Interviewer: The target is a galectin from Enterobacterales: MNFINCIHNKFLEQLFPKGLQEPVLLGQLGLDLADRASINIHVTQKPAIEINKWGVWGEDYNIIVIKLIGQFLSKIDVINWQCVDFCFLEFSQEDDIIQLNFNGNAWSVKIELRSLTFQGCDVYIK

The starting antibody Fv is: VH: QVQLVQSGAEVKKPGASVKVSCKASGYTFTSYSINWMRQAPGQGLEWMGWIFAGSGSPTYADKFQGRVTFTLDTSISTAYMELSRLRSDDTAVYYCARTSNYEAILDYWGQGTLVTVSS VL: DVVMTQSPLSLPVTLGQPASISCRSSQSLLLGGGHNYLHWYLQKPGQSPQLLIYLASNRASGVPDRFSGSGSGTDFTLKISRVEAEDVGVYYCMQALKLPLTFGQGTKLEIK

In silico complex, binder last:
Amino acid sequence: MNFINCIHNKFLEQLFPKGLQEPVLLGQLGLDLADRASINIHVTQKPAIEINKWGVWGEDYNIIVIKLIGQFLSKIDVINWQCVDFCFLEFSQEDDIIQLNFNGNAWSVKIELRSLTFQGCDVYIK
Amino acid sequence: QVQLVQSGAEVKKPGASVKVSCKASGYTFTSYSINWMRQAPGQGLEWMGWIFAGSGSPTYADKFQGRVTFTLDTSISTAYMELSRLRSDDTAVYYCARTSNYEAILDYWGQGTLVTVSS
Amino acid sequence: DVVMTQSPLSLPVTLGQPASISCRSSQSLLLGGGHNYLHWYLQKPGQSPQLLIYLASNRASGVPDRFSGSGSGTDFTLKISRVEAEDVGVYYCMQALKLPLTFGQGTKLEIK
Repeated sequence: MNFINCIHNKFLEQLFPKGLQEPVLLGQLGLDLADRASINIHVTQKPAIEINKWGVWGEDYNIIVIKLIGQFLSKIDVINWQCVDFCFLEFSQEDDIIQLNFNGNAWSVKIELRSLTFQGCDVYIK
Repeated sequence: QVQLVQSGAEVKKPGASVKVSCKASGYTFTSYSINWMRQAPGQGLEWMGWIFAGSGSPTYADKFQGRVTFTLDTSISTAYMELSRLRSDDTAVYYCARTSNYEAILDYWGQGTLVTVSS
Repeated sequence: DVVMTQSPLSLPVTLGQPASISCRSSQSLLLGGGHNYLHWYLQKPGQSPQLLIYLASNRASGVPDRFSGSGSGTDFTLKISRVEAEDVGVYYCMQALKLPLTFGQGTKLEIK
């Protein structure tokens, strides 16, 4: 089971049928009232399918931003947010508990919640 | 101070399973992943996958999917690799190595475990 | 899978002379943040591999400054300015951008 599967979204599964296999960037972590979080993940991995409105991979865009809402947030630990950089996402799901871990040299972001909901994608070129 | 100590050499018959241990010390075990590599005699290194010690979430290289299982015992800071349905071409030295999820740098390695598969 | 190709595969060197090892990847290892996800390891005879260079050009702790790494994208080089007897072994590059992680074939450095 991979991270993309835990979102239960057919579009994302078509984009990344083997999940996320490259380092990703946690580009936004927004804390909302009580137990919600906005979680935007920047992905430099080429999608498995072509999306006409995005144009040509490598020419018109080379980054996909996966926008998510997390709900029933039960734990968040952020160490040295200013140092956050690309890393391999560590993911687990047991029962209805989702753990996301982003770790790097001298920084970390650890998130525990019960659901992730896909909100959409943005694309850009860098 | 960081140290990874692996279990001793194993001799197995084709069709059997082997379980190799990797005991970690000198760092916060649950903050890092344990990788498994193998090296057949006279050959190069091959990555088998990793397991994040903080969650027990394994990732397997496609080649080993369905034959290899990574597990942990966090109470003794130990990772395990089990390879089933052994064949003679599984004869190799098996290594564990630590990495953070940052950049996949294999900064500390175990001493290796020779697994010999012969009839 | 990303294929890593090392050259040469065998490298006899006279003590005190420089050595150079090439590593080429089948796709760029430069991620948009400016990092090249390429690491070098040395496996001395009878030992497990040890980290030498990370992110193409950074020396790991305890590695002598006669070792240097360079390159970007698909082409990378490991250099030893003056080879010493303790440098004997097999050098591996490894790409760390895309799973599965993959190693070069190895370059065996020997003193002639």

Designer: All structures and binding effects discussed here are computed, not measured.

Interviewer: Numbering each chain sequentially, what does VH p.Ala53Thr in CDR-H2 do?

Designer: It gives a far better predicted binder and becomes the working design. Neither alanine nor threonine steadily touches the target, but nearby VH Ser55 gains hydrogen bonds to target Glu90, while VH Phe52 leaves target Asn101. The branched threonine may act indirectly, by adjusting the loop's shape.

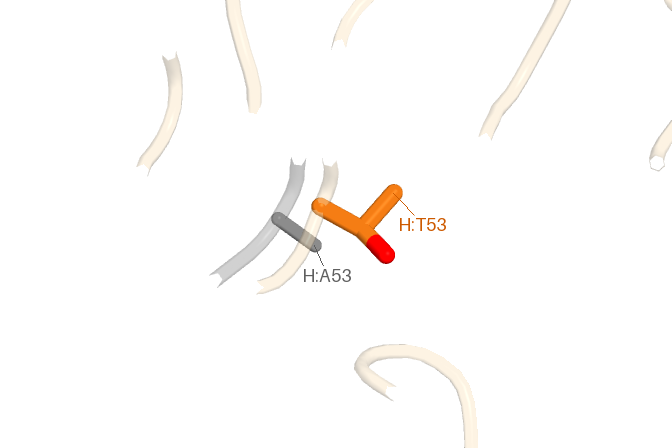
VH p.Ala53Thr, with the old side chain gray and the new one orange; target residues, blue in close-ups, are too distant to appear here. These views use one predicted model apiece and draw its polar contacts as dashes; the text goes by what most predictions agree on, which may be fewer bonds.

Interviewer: What about VH p.Tyr102Trp / VL p.Leu101Phe?

Designer: The pair is superior by the score and is kept. In CDR-H3, tryptophan lies against target Cys87, Gly104 and Asn105, as tyrosine does. In CDR-L3, phenylalanine reaches target Phe88, whereas leucine has no steady partner. Added aromatic surface plausibly helps, though either mutation could be responsible.

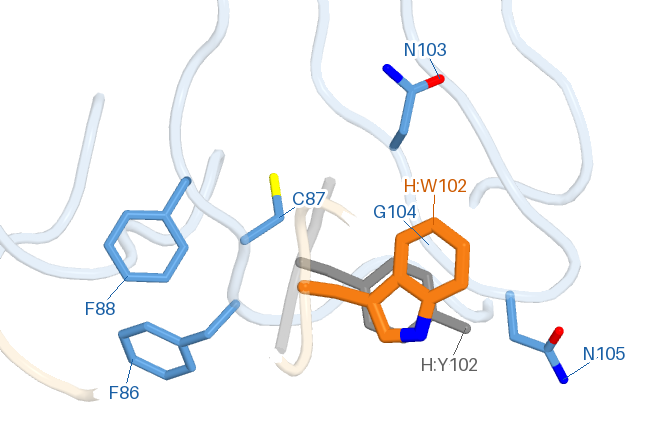
VH p.Tyr102Trp beside target Cys87, Gly104 and Asn105.

Interviewer: And VH p.Ala104Pro / VL p.Gly33Lys?

Designer: The score is essentially unchanged, so neither is adopted. The CDR-H3 proline rests against target Phe88, which alanine only grazes, and the CDR-L1 lysine finds no steady partner. Losses may offset this: VH Trp102 leaves target Cys87, and VL Tyr37 leaves target Pro23.

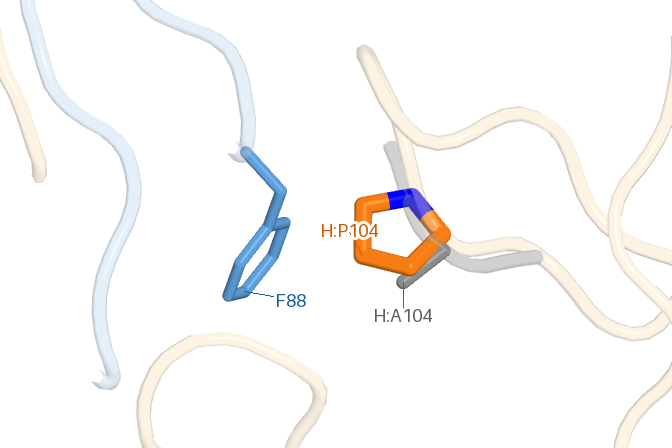
VH p.Ala104Pro beside target Phe88.

Interviewer: How does VH p.Ile105Ala fare?

Designer: It is about equally likely to bind, by the model, and is set aside. This CDR-H3 position has no steady target contact with either side chain, which may explain the tolerance, although VL Leu97 loses touch with target Pro23.

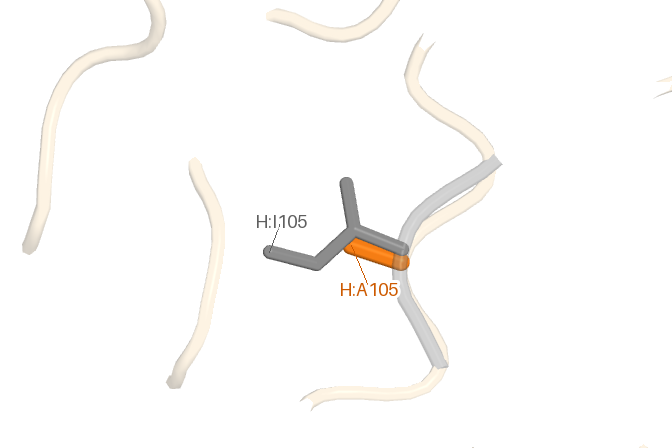
VH p.Ile105Ala, with no target residue near enough to draw.

Interviewer: What does VH p.Ala104Pro do alone?

Designer: Predicted binding stays level, and the working design stands. Proline again sits more fully against target Phe88, and VH Asn101 gains a hydrogen bond to that residue's backbone. VL Tyr37 again leaves target Pro23, so the mutation may simply trade contacts.

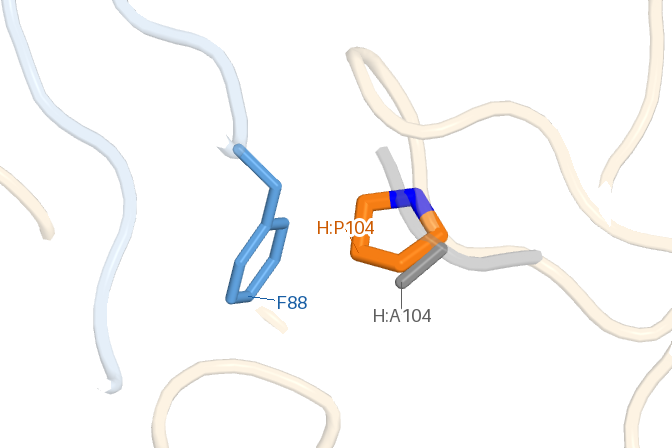
VH p.Ala104Pro as a single mutation, with target Phe88.

Interviewer: What comes of VH p.Ser57Asn / VH p.Ser100Asn / VL p.Gly33Lys?

Designer: Together they are predicted to stabilize the complex, and all carry forward. VH Asn57 preserves serine's hydrogen bond to the target Phe91 backbone, while VH position 100 still has no steady partner. Unlike glycine, VL Lys33 now touches target Asp85. Their opposite charges suit each other, but the lysine's share is not isolated.

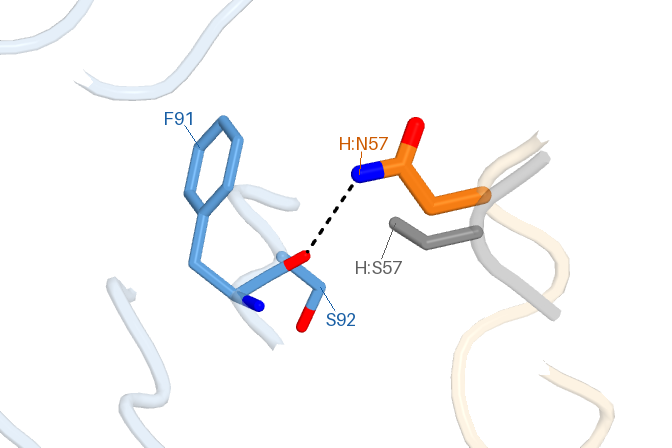
VH p.Ser57Asn beside target Phe91 and Ser92.

Interviewer: And VH p.Asn101Gly / VH p.Trp102Tyr in CDR-H3?

Designer: That is a far poorer predicted binder and is dropped. VH Asn101 shares a main-chain hydrogen bond with target Phe88, which glycine merely brushes. Tyrosine keeps target Asn103, Gly104 and Asn105 but lacks tryptophan's contact with Cys87. A looser loop and smaller ring may outweigh the new hydrogen bonds from VL Lys33 to target Gln82 and Asp85.

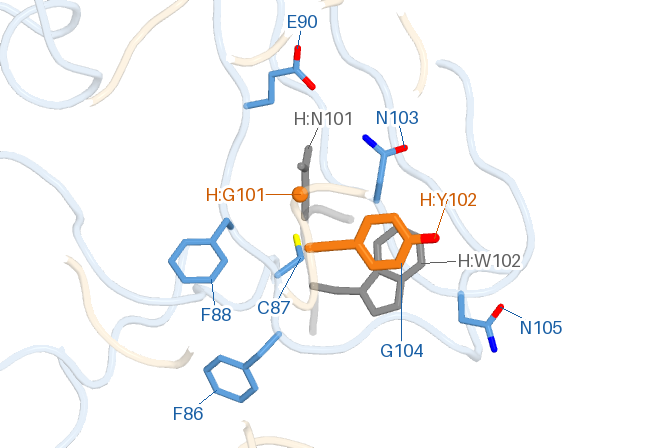
VH p.Asn101Gly / VH p.Trp102Tyr near target Cys87, Phe88 and Asn103 to Asn105.

Interviewer: What happens with VH p.Phe52Asn / VH p.Ser55Arg / VL p.Gly32Lys?

Designer: The set is inferior by the score and is not kept. VH Asn52 adds a hydrogen bond to target Glu90, and VL Lys32 turns a glancing contact with target Asp85 into a salt bridge. However, VH Arg55 abandons serine's bonds to Glu90 for target Gln99 and Asn101. That shift, or losing the aromatic ring, may cost more than the new bonds return.

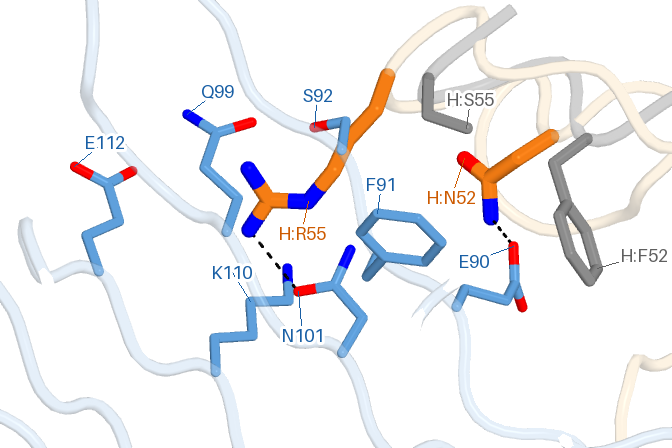
VH p.Phe52Asn / VH p.Ser55Arg near target Glu90, Gln99 and Asn101.

Interviewer: How does VH p.Ala104Pro do in the current working design?

Designer: It ties by the score, so alanine stays. Proline again makes fuller contact with target Phe88, this time without losses elsewhere. The contacts do not explain why no benefit follows.

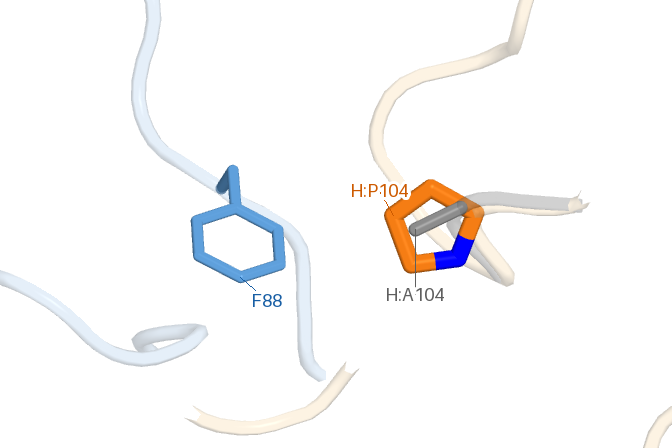
VH p.Ala104Pro and neighbouring target Phe88.

Interviewer: What about VH p.Ile105Ala / VL p.Leu97Arg?

Designer: This variant is more likely to bind, by the model, and becomes the working design. In CDR-L3, leucine's nonpolar contact with target Pro23 gives way to arginine's salt bridge with target Glu22 and hydrogen bond to Thr44. VH Gly54 and Ser55 also gain contacts along target Glu90 to Ser92. VH position 105 still lacks a steady partner, and its mutation alone is neutral in an earlier trial, so arginine is the likelier contributor.

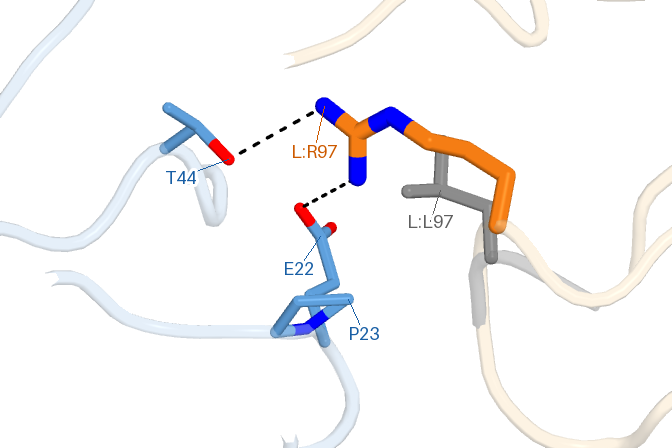
VL p.Leu97Arg beside target Glu22, Pro23 and Thr44.

Interviewer: And VL p.Tyr37Leu / VL p.Leu99Arg?

Designer: They are predicted to destabilize the complex and are discarded. VL Leu37 hardly reaches target Pro23, where the tyrosine rests. VL Arg99 retains leucine's contacts with target Gln21 and Phe88 and adds a hydrogen bond to the Leu20 backbone. Elsewhere, VH Ser55 and VL Lys33 lose contacts. Removing a ring from beside proline, or putting charge in a nonpolar spot, could be the cost.

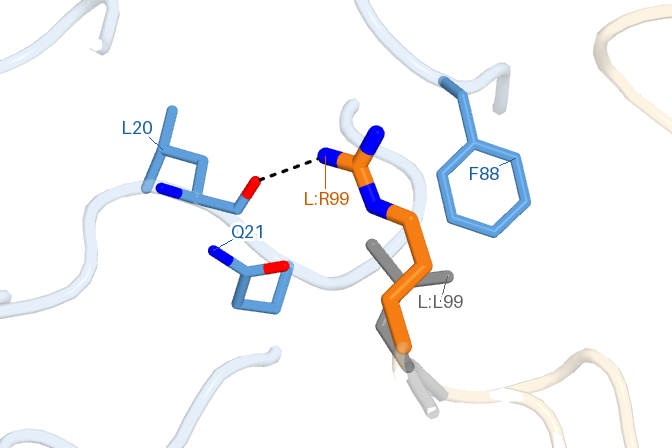
VL p.Leu99Arg beside target Leu20, Gln21 and Phe88.

Interviewer: What does VL p.Ala96Tyr in CDR-L3 do?

Designer: It is far inferior by the score, so alanine remains. Tyrosine presses against target Phe88, which alanine only skims, but VH Phe52 leaves target Leu89, and VH Gly54 and Ser55 lose their backbone hydrogen bonds to target Glu90. The bulky ring may wedge the target away from CDR-H2.

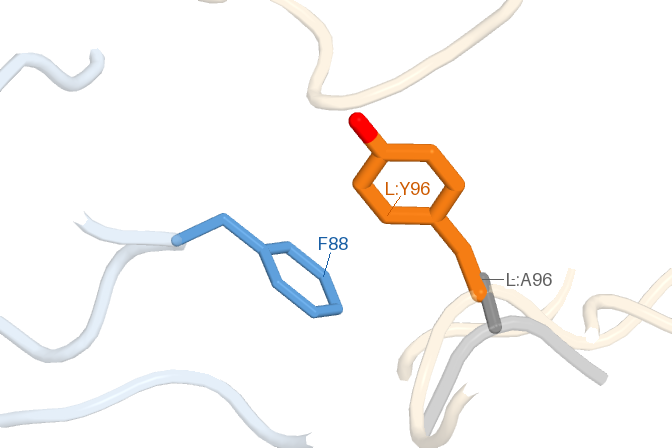
VL p.Ala96Tyr beside target Phe88.

Interviewer: How about VH p.Ser55Arg / VL p.Leu99Arg / VL p.Phe101Tyr?

Designer: By the model, this variant is much less likely to bind, and it is dropped. VH Arg55 leaves target Glu90 and Phe91 for a salt bridge with Glu94 and a hydrogen bond to Gln99. VH Gly54 also loses Glu90, and VH Trp102 loses target Cys87. Both VL positions keep their partners, which points toward CDR-H2, though the added VL polarity may hurt too.

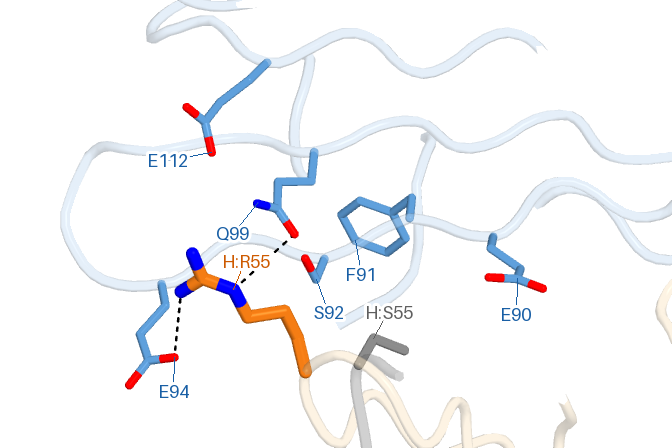
VH p.Ser55Arg near target Glu90, Ser92, Glu94 and Gln99.

Interviewer: What follows from VH p.Asn101Gly / VL p.Arg97Leu?

Designer: A poorer predicted binder, so the working design stands. Glycine keeps the main-chain bond to target Phe88 this time. Leucine returns to target Pro23, giving up Glu22 and Thr44, and CDR-H2 loses hydrogen bonds to target Glu90 and Phe91. This fits a useful role for arginine without clearing glycine.

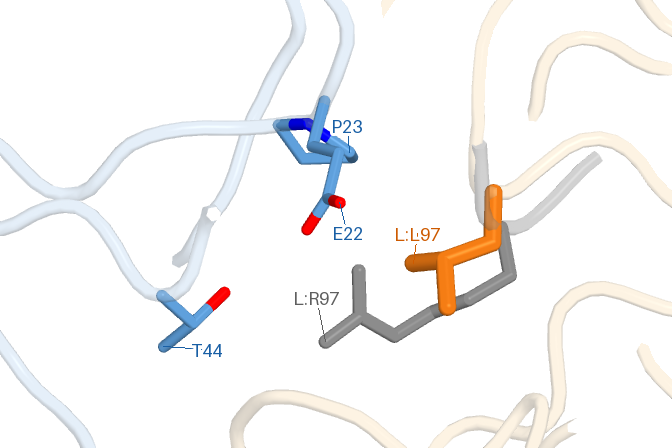
VL p.Arg97Leu beside target Glu22, Pro23 and Thr44.

Interviewer: And VH p.Gly54Gln / VH p.Ser55Ile?

Designer: Predicted stability is about the same, and neither is retained. Both positions lose their hydrogen bonds, and glutamine only grazes the target. Isoleucine, however, lies along target Glu90, Phe91 and Ser92, so close packing on this strand may substitute for the polar bonds.

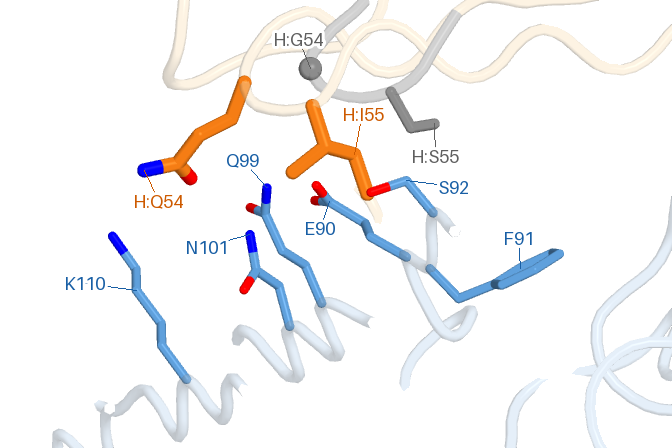
VH p.Gly54Gln / VH p.Ser55Ile near target Glu90, Phe91 and Ser92.

Interviewer: What does VH p.Ser55His / VH p.Trp102Arg do?

Designer: The pair is predicted to destabilize the complex greatly and is rejected. Histidine leaves target Glu90 and Phe91 for Gln99, and VH Gly54 loses its bond to Glu90. Arginine hydrogen-bonds to target Asn105 but lacks tryptophan's contacts with Cys87 and Asn103. Losses at either site could account for the drop.

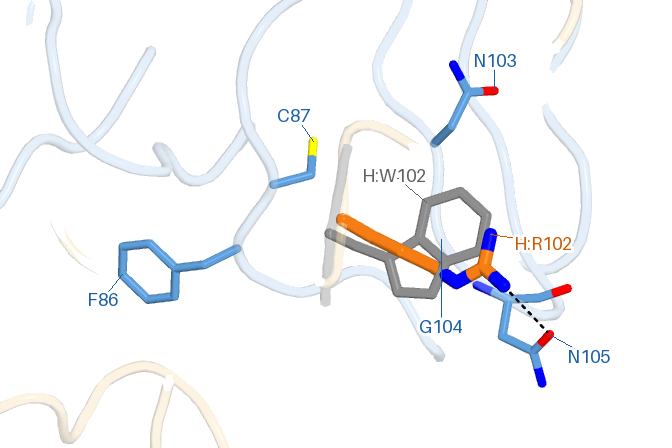
VH p.Trp102Arg near target Cys87 and Asn103 to Asn105.

Interviewer: Which design ranks highest overall?

Designer: The working design, carrying VH p.Ala53Thr / p.Ser57Asn / p.Ser100Asn / p.Tyr102Trp / p.Ile105Ala and VL p.Gly33Lys / p.Leu97Arg / p.Leu101Phe. It is a far better predicted binder than the start, with a confidently modelled interface.

Its sequence is: VH: QVQLVQSGAEVKKPGASVKVSCKASGYTFTSYSINWMRQAPGQGLEWMGWIFTGSGNPTYADKFQGRVTFTLDTSISTAYMELSRLRSDDTAVYYCARTNNWEAALDYWGQGTLVTVSS VL: DVVMTQSPLSLPVTLGQPASISCRSSQSLLLGKGHNYLHWYLQKPGQSPQLLIYLASNRASGVPDRFSGSGSGTDFTLKISRVEAEDVGVYYCMQARKLPFTFGQGTKLEIK

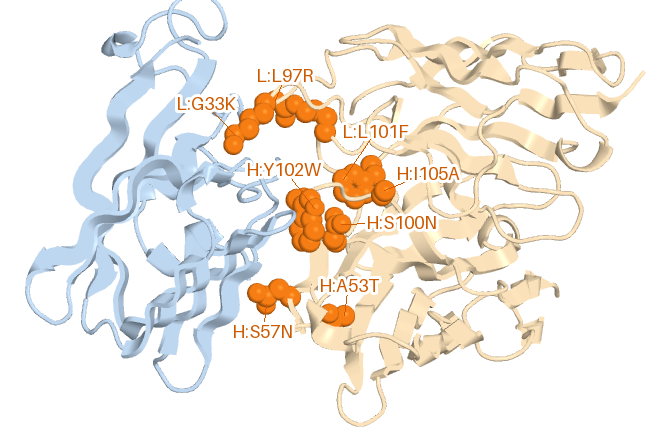
The whole final complex, with the target pale blue, the binder pale orange and side chains that differ from the start as orange spheres.

Interviewer: What does this target want from a binder?

Designer: The predictions favor keeping CDR-H2 against the target strand from Glu90 to Ser92. VH Thr53 appears to support this indirectly, while VH Phe52 supplies a ring and VH Gly54, Ser55 and Asn57 supply hydrogen bonds.

Around target Phe88, they favor aromatic and nonpolar side chains, namely VH Trp50, VL Leu99 and VL Phe101, plus a main-chain bond from VH Asn101. The broad ring of VH Trp102 covers target Cys87 and Asn103 to Asn105, while VL Leu31 and Tyr37 meet target Pro23. Complementary charges complete the site: VL Arg97 and Lys98 at target Glu22, VL Lys33 near target Asp85, and VH Asp62 at target Lys18.

The clearest thing to avoid is a bulky ring at VL 96. Arginine or histidine at VH 55, glycine at VH 101 and arginine at VL 99 are also suspect, though each appears only alongside other mutations. Overall, the predictions favor new contacts only when the hold on target Glu90 survives.